# Editing a nanobody against a YfcL family protein

A helical surface that mixes acidic and nonpolar side chains poses a chemical problem: a binder must cover the oily parts without burying charges that have no partner. Here that surface belongs to a YfcL family protein from Pistricoccus aurantiacus, and the binder is a nanobody. All structures and outcomes are computed rather than measured.

Target: MSHPQRCEPIIRHVKISFQDTGDHDTMTDPLADRAAAIHEALRHMENHADEDQLFALGYLIPQVPLVMEMAEYEPENVEPEDFDALFAEWLEGTFAEDAMSPQDRGQILMLWLEACQLADAA

Starting nanobody: QVQLVESGGGLVQPGGSLRLSCAASGSRFGRLAMGWYRQAPGKQRELVAHIIIGSYTNYADSVKGRFTISRDNAKNTVYLQMNSLKPEDTAVYYCNELLVGSGTGEPIKEPPGDSWGQGTQVTVSS

A model of the two together, with the target as the first chain:
């Protein structure tokens, strides 16, 4: 079975800074919109968090804009849910790089899932 | 509208094995997290296994070591390999997206009622 002809976003190891300011006439960016919604959800959760959740949220929140800065994609070729997959790939790599414990990985992933569900409702 | 279709159930003897499949159409396939649930007659539906992303798995104590959840994103399919089956594993098995309770960081036991497929019956009987 052939895969769809959709261009999925990818993470680059080298950030390309070129045309980030002059293109304000773009009507939609589904990936950026999804990232912003998740970022807002995470910040909302942080404002209401128990003390034991603050590490996991502090781990997650700054990575949302970082992933968006590093992402390479064409806005017309992506869906909002592609951000979720891109961020998941990023998290797997970051967990390994940080030698994250299974307990911390589990907590982080559950809070991220909650943020995604809150963003779905928005 | 997304639909979830469970399959692979059947009648097996104690100690037997079955492999369940959960196919999702459209965007319903949880890119992040999916779970297998089961409901025996007269009981509440319970989460028996879940998988987050591609490889972060967790299991109910009653099935740990006997059941294995996995997923194939290219086929939009989640699997439950069930080994060493016991009569108490008899139930209708369902897949669904894993939902997390608000403010808890814990999976909820039962996603909303309108999200479920028909399930697949597993009967373990001598």
């Amino acid at each position: 079975m052939s895969h769809p002809q959709r261009c999925e976003p990818i993470i680059r190891h080298v950030k390309i800074s070129f045309q980030d300011t002059g293109d304000h006439d773009t009507m939609t960016d589904p990936l950026a919109d999804r990232a912003a919604a998740i970022h807002e959800a995470l910040r909302h959760m942080e404002n209401h968090a128990d003390e034991d959740q603050l590490f996991a949220l502090g781990y997650l929140i700054p990575q949302v804009p970082l992933v968006m800065e590093m992402a390479e994609y064409e806005p017309e070729n992506v869906e909002p849910e592609d951000f979720d997959a891109l961020f998941a790939e990023w998290l797997e790599g970051t967990f390994a790089e940080d030698a994250m414990s299974p307990q911390d990985r589990g907590q982080i992933l559950m809070l991220w899932l909650e943020a995604c569900q809150l963003a779905d409702a928005a | 509208q997304v639909q979830l279709v469970e399959s692979g159930g059947g009648l097996v003897q104690p100690g037997g094995s079955l492999r369940l499949s959960c196919a999702a159409s459209g965007s319903r396939f949880g890119r992040l997290a999916m779970g297998w649930y089961r409901q025996a007659p007269g009981k509440q539906r319970e989460l028996v296994a879940h998988i987050i992303i591609g490889s972060y798995t967790n299991y109910a104590d009653s099935v740990k070591g006997r059941f294995t959840i996995s997923r194939d994103n290219a086929k939009n399919t989640v699997y439950l390999q069930m080994n060493s089956l016991k009569p108490e594993d008899t139930a209708v098995y369902y897949c669904n997206e894993l939902l997390v309770g608000s403010g808890t960081g814990e999976p909820i036991k039962e996603p909303p009622g309108d999200s479920w497929g028909q399930g697949t019956q597993v009967t373990v009987s001598s």

Numbering runs sequentially along each chain, without an antibody scheme. Initially, the nanobody's three binding loops, CDR1 to CDR3, gather around target L109, M110 and L113. Each variant edits the baseline, the best design so far, and is compared with it.

## R28N and V100P

If R28N and V100P are made, does predicted binding suffer?

Result: Yes, severely. In CDR1, R28 has no stable target contact. In CDR3, V100 rests against target L113 and E114, and its backbone hydrogen-bonds to target Q117. The variant yields no reliable bound structure, so contacts cannot explain the loss or single out either edit.

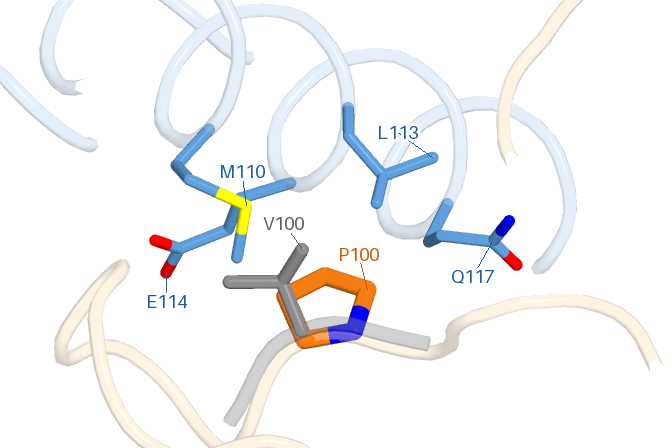
V100P near target M110, L113, E114 and Q117, with the old side chain gray, the new one orange and target residues blue. Each close-up shows one of several predicted models, with close polar atoms joined by dashes; some don't hold up in repeat predictions, and the text doesn't count them.

## G30R, G54Q, L99R and V100P

If the binder carries G30R, G54Q, L99R and V100P, does its predicted binding get stronger?

Result: Yes, and this becomes the baseline. In CDR1, R30 reaches target A85, which glycine did not, and unedited R31 gains a salt bridge to target D84. In CDR2, the Q54 backbone hydrogen-bonds to target E92. R99 only grazes target Q117, where leucine packed. P100 loses valine's hydrogen bond but lies against target L113, E114 and Q117. Added positive charge plausibly suits this acidic surface, though no edit is isolated.

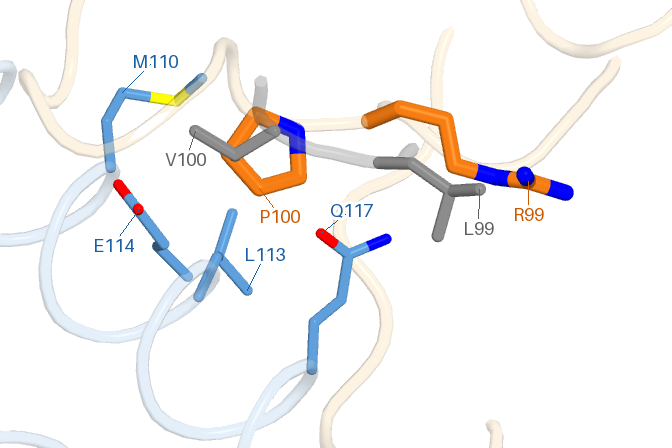
V100P and L99R beside target M110, L113, E114 and Q117.

## R28N and A33G

Are R28N and A33G predicted to harm or help the complex?

Result: They help, and both are kept. R28 now lies against target E81; asparagine retains that contact and hydrogen-bonds to the E81 backbone. G33, also in CDR1, gives up most of alanine's contact with target L113. The new bond may contribute, but credit belongs to the pair. R28N and V100P, unfavorable together at first, now coexist, so their surroundings appear to matter.

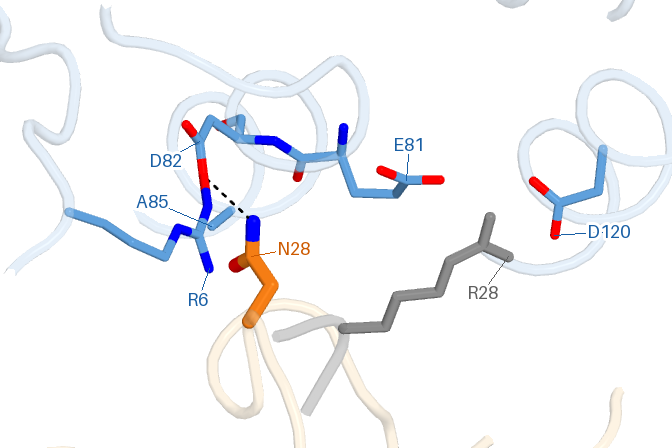
R28N with target R6, E81, D82, A85 and D120.

## R31F, I52W, I53Y and S102Y

Does predicted binding survive R31F, I52W, I53Y and S102Y intact?

Result: No, it weakens sharply, and no dependable complex emerges. Phenylalanine cannot replace R31's salt bridge to target D84. In CDR2, I52 normally contacts target L109 and L113, and I53 contacts target A88, E92 and L109, where bulky rings might not fit. S102 in CDR3 merely brushes target E114. The cause remains uncertain.

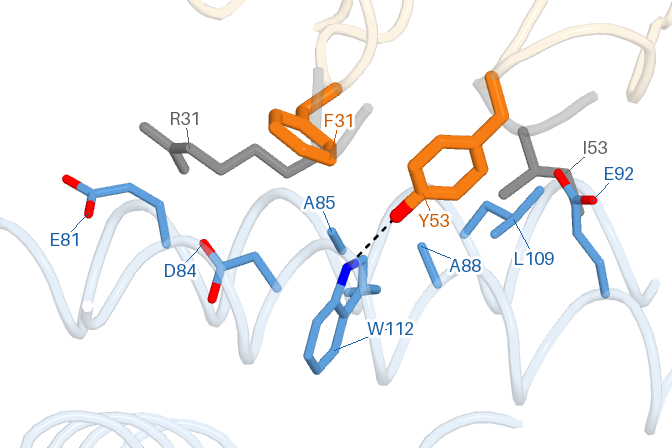
R31F and I53Y among target E81, D84, A85, A88, E92, L109 and W112.

## P100S

Does P100S undermine the baseline's predicted binding?

Result: No, it keeps pace, though proline stays. Serine gives up proline's packing against target L113 and Q117, still contacts target M110 and E114, and hydrogen-bonds to the M110 backbone. The polar bond may offset the lost packing.

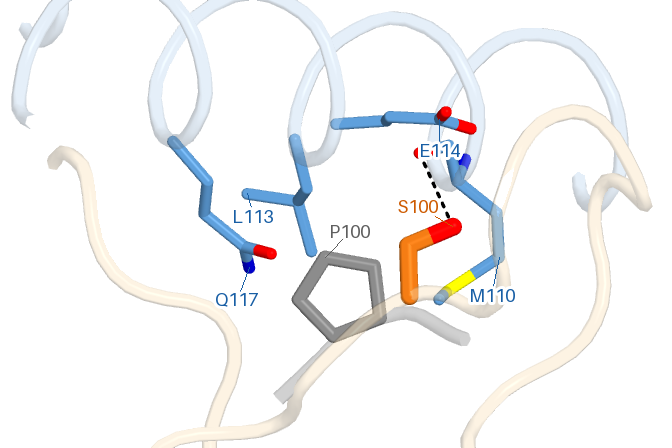
P100S beside target M110, L113, E114 and Q117.

## P107E

Claim: the P107E variant is a better predicted binder than the baseline. Agree or disagree?

Result: Agree, and it becomes the baseline. Glutamate hardly touches target M110, where proline packed, and P100 also loses that contact. Instead, binder I108 settles against M110, and the binder's T104 backbone hydrogen-bonds to target Q107. The benefit seems indirect: removing a rigid proline may let CDR3 rearrange.

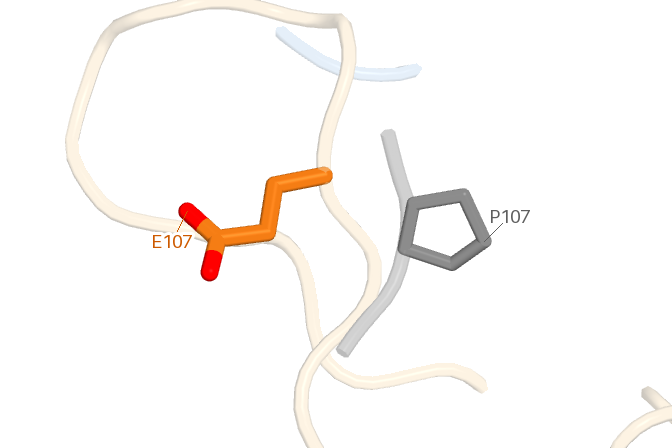
P107E, with the old binder laid onto the new pose and no target residue close enough to draw.

## R30L and Y56F

If R30L and Y56F are made, is binding expected to suffer?

Result: Yes. Leucine still contacts target A85 but loses the salt bridge that R30 makes to target E89 in this baseline. In CDR2, phenylalanine retains tyrosine's contacts with target R105, G106 and L109. The missing charge pair is the likelier cause, although binder I53 also leaves target A88 and the edits are not separated.

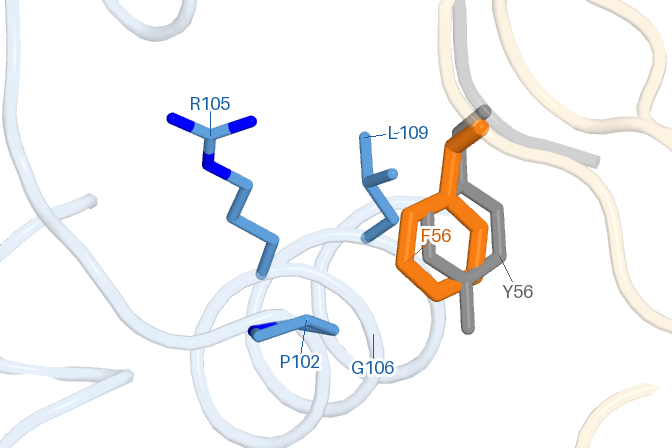
Y56F beside target P102, R105, G106 and L109.

## G33F, I52V, L98P and P100T

If the binder carries G33F, I52V, L98P and P100T, does its modelled binding get stronger?

Result: No, it weakens greatly. F33 gains packing against target M110 and L113, while the shorter V52 loses M110. In CDR3, P98 and T100 both form new hydrogen bonds to target Q117. Meanwhile, binder N28 loses a hydrogen bond to target D82, and binder R31 stops packing against target E81 and D84. Local gains may come at the cost of shifting CDR1.

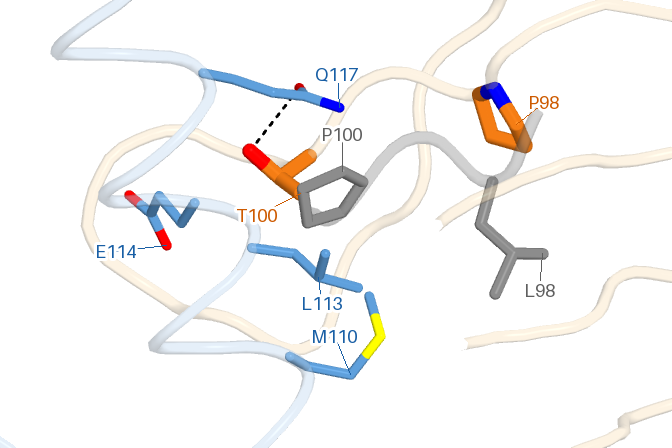
P100T and L98P near target M110, L113, E114 and Q117.

## I53V

Is I53V harmful or helpful to the predicted complex?

Result: Harmful. Isoleucine contacts target A88, E92, F95 and L109. Valine, one carbon shorter, keeps the others but misses F95, and binder N28 loses its bond to target D82. This lone edit suggests that isoleucine's reach and shape suit the largely nonpolar patch.

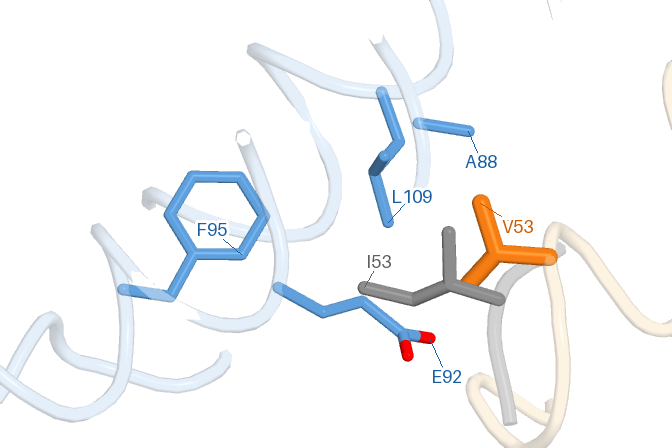
I53V among target A88, E92, F95 and L109.

## G33F and P100K

Does modelled binding survive G33F and P100K intact?

Result: No, it falls steeply. F33 presses against target W112 and L113, and K100 adds a salt bridge to target E114. However, binder I52 leaves target L113, binder N28 stops packing against target E81, and the binder's G103 backbone loses its bond to E114. Both variants containing G33F fare much worse, which suggests crowding without proving it.

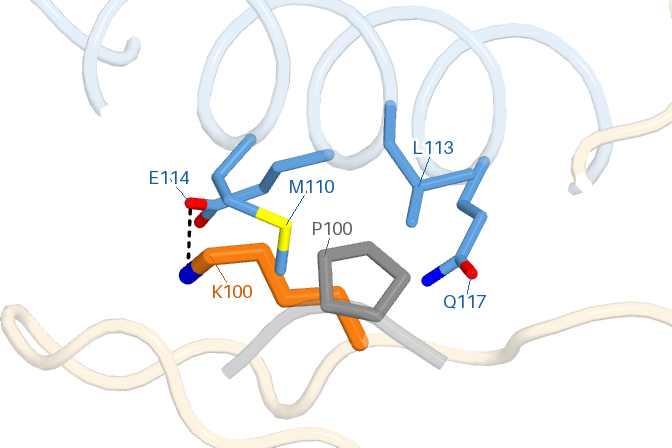
P100K beside target M110, L113, E114 and Q117.

## I53T and Q54E

Do I53T and Q54E undermine the baseline's predicted hold on the target?

Result: Yes, badly. Threonine hydrogen-bonds to target E92 but loses isoleucine's contacts with target A88 and F95. Residue 54 only skims E92 before and after, yet now brings a like charge near it. Lost nonpolar contact would agree with I53V, and repulsion may add to the cost.

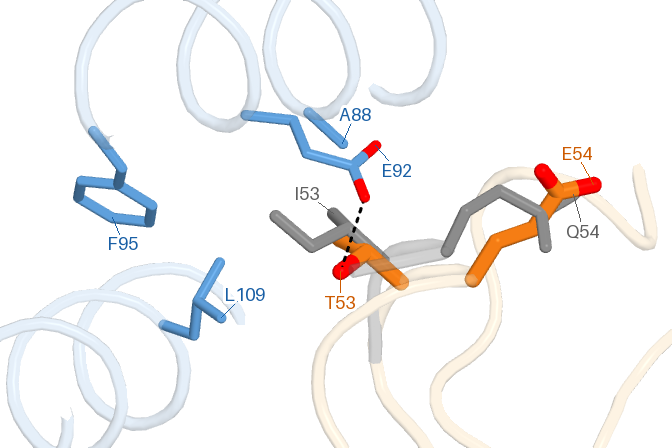
I53T and Q54E near target A88, E92, F95 and L109.

## R30K and Y56L

Claim: the variant with R30K and Y56L is predicted to bind better than the baseline. Agree or disagree?

Result: Disagree; it is far worse. Lysine keeps the positive charge but loses the salt bridge to target E89, only grazing target D82 and A85. Leucine retains target L109 but loses target R105 and G106. Arginine's longer reach and tyrosine's flat ring may both matter.

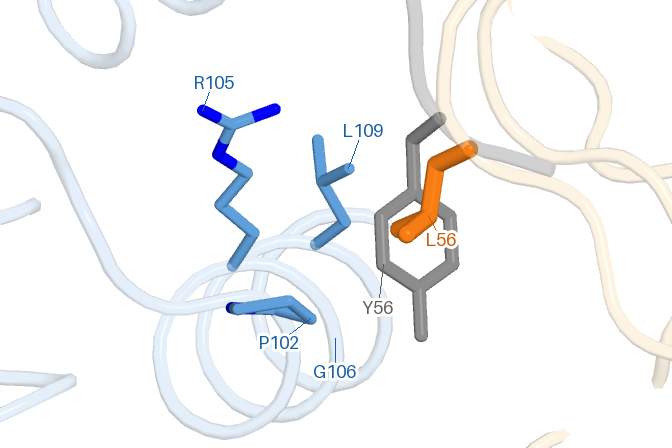
Y56L beside target P102, R105, G106 and L109.

## Y56H

If Y56H is made, does computed binding suffer?

Result: No, it holds steady, and the baseline keeps tyrosine. Histidine preserves the contacts with target R105, G106 and L109. Phenylalanine does too, while leucine does not, so a flat ring seems more important here than tyrosine's hydroxyl.

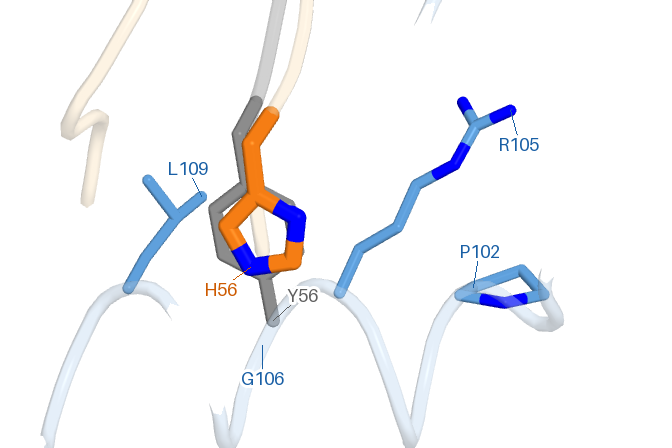
Y56H beside target P102, R105, G106 and L109.

## S102A

If the binder carries S102A, does its predicted binding get stronger?

Result: No, it stays about the same, and serine remains. Both side chains scarcely touch target E114, so the hydroxyl apparently contributes little.

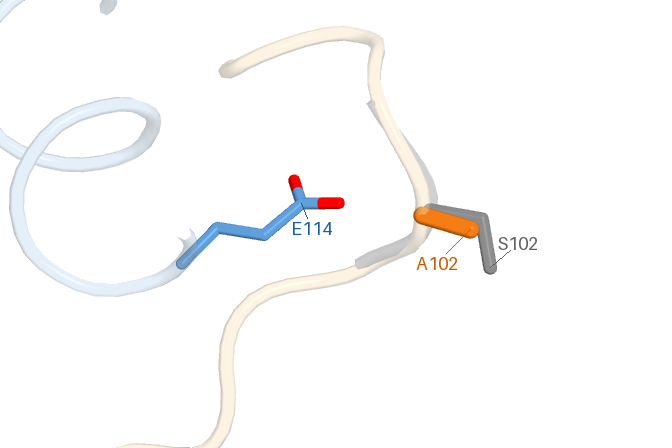
S102A near target E114.

## L98R

Is L98R expected to harm or help the complex?

Result: It harms it greatly. L98 has only marginal contact with target L113, and arginine yields no reliable bound structure, so contacts do not explain the drop. Leucine may support the shape of CDR3, which would also fit the poor showing of the variant containing L98P.

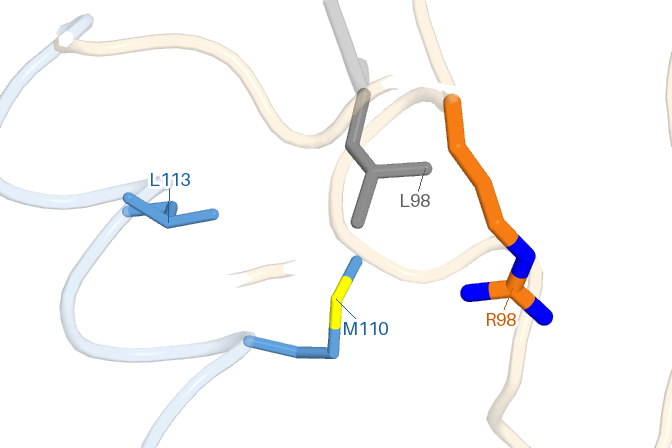
L98R near target M110 and L113.

## What this target wants from a binder

The best design is the P107E variant, carrying R28N, G30R, A33G, G54Q, L99R, V100P and P107E. Its interface is modelled with confidence, and it is predicted to bind far better than the starting nanobody.

Final sequence: QVQLVESGGGLVQPGGSLRLSCAASGSNFRRLGMGWYRQAPGKQRELVAHIIIQSYTNYADSVKGRFTISRDNAKNTVYLQMNSLKPEDTAVYYCNELRPGSGTGEEIKEPPGDSWGQGTQVTVSS

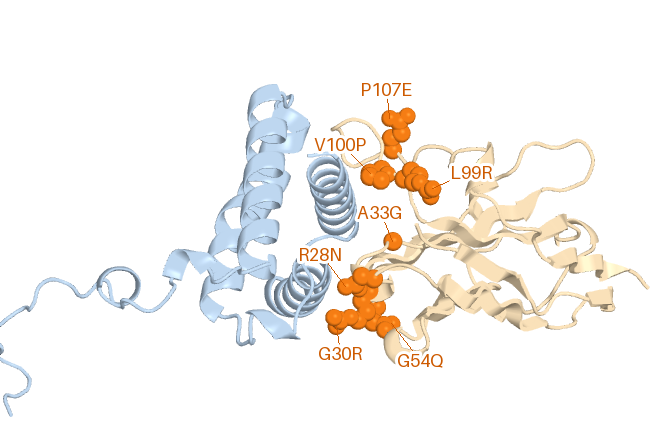
The final complex, with the target pale blue, the binder pale orange and side chains that differ from the start as orange spheres.

The predictions favor a nonpolar center: binder I52 against target L109, M110 and L113, binder I53 reaching target F95, and binder I108 on M110. Binder position 56 suits a ring, tyrosine or histidine, over target R105, G106 and L109.

Around that center, they favor polar partners for the target's acids. Binder R30 pairs with target E89, and binder R31 with target D84 and D120. Binder N28 and S55 hydrogen-bond to target D82 and E92, respectively. In CDR3, the backbones of G103 and T104 add hydrogen bonds, position 100 accepts proline or serine, and glutamate is preferred to proline at 107.

The predictions disfavor shortening binder I53 or putting arginine at 98. Less certainly, because these edits come in groups, they argue against replacing the binder's R30 or R31, adding bulky rings at 33, 52 or 53, or placing an acid at 54, beside target E92.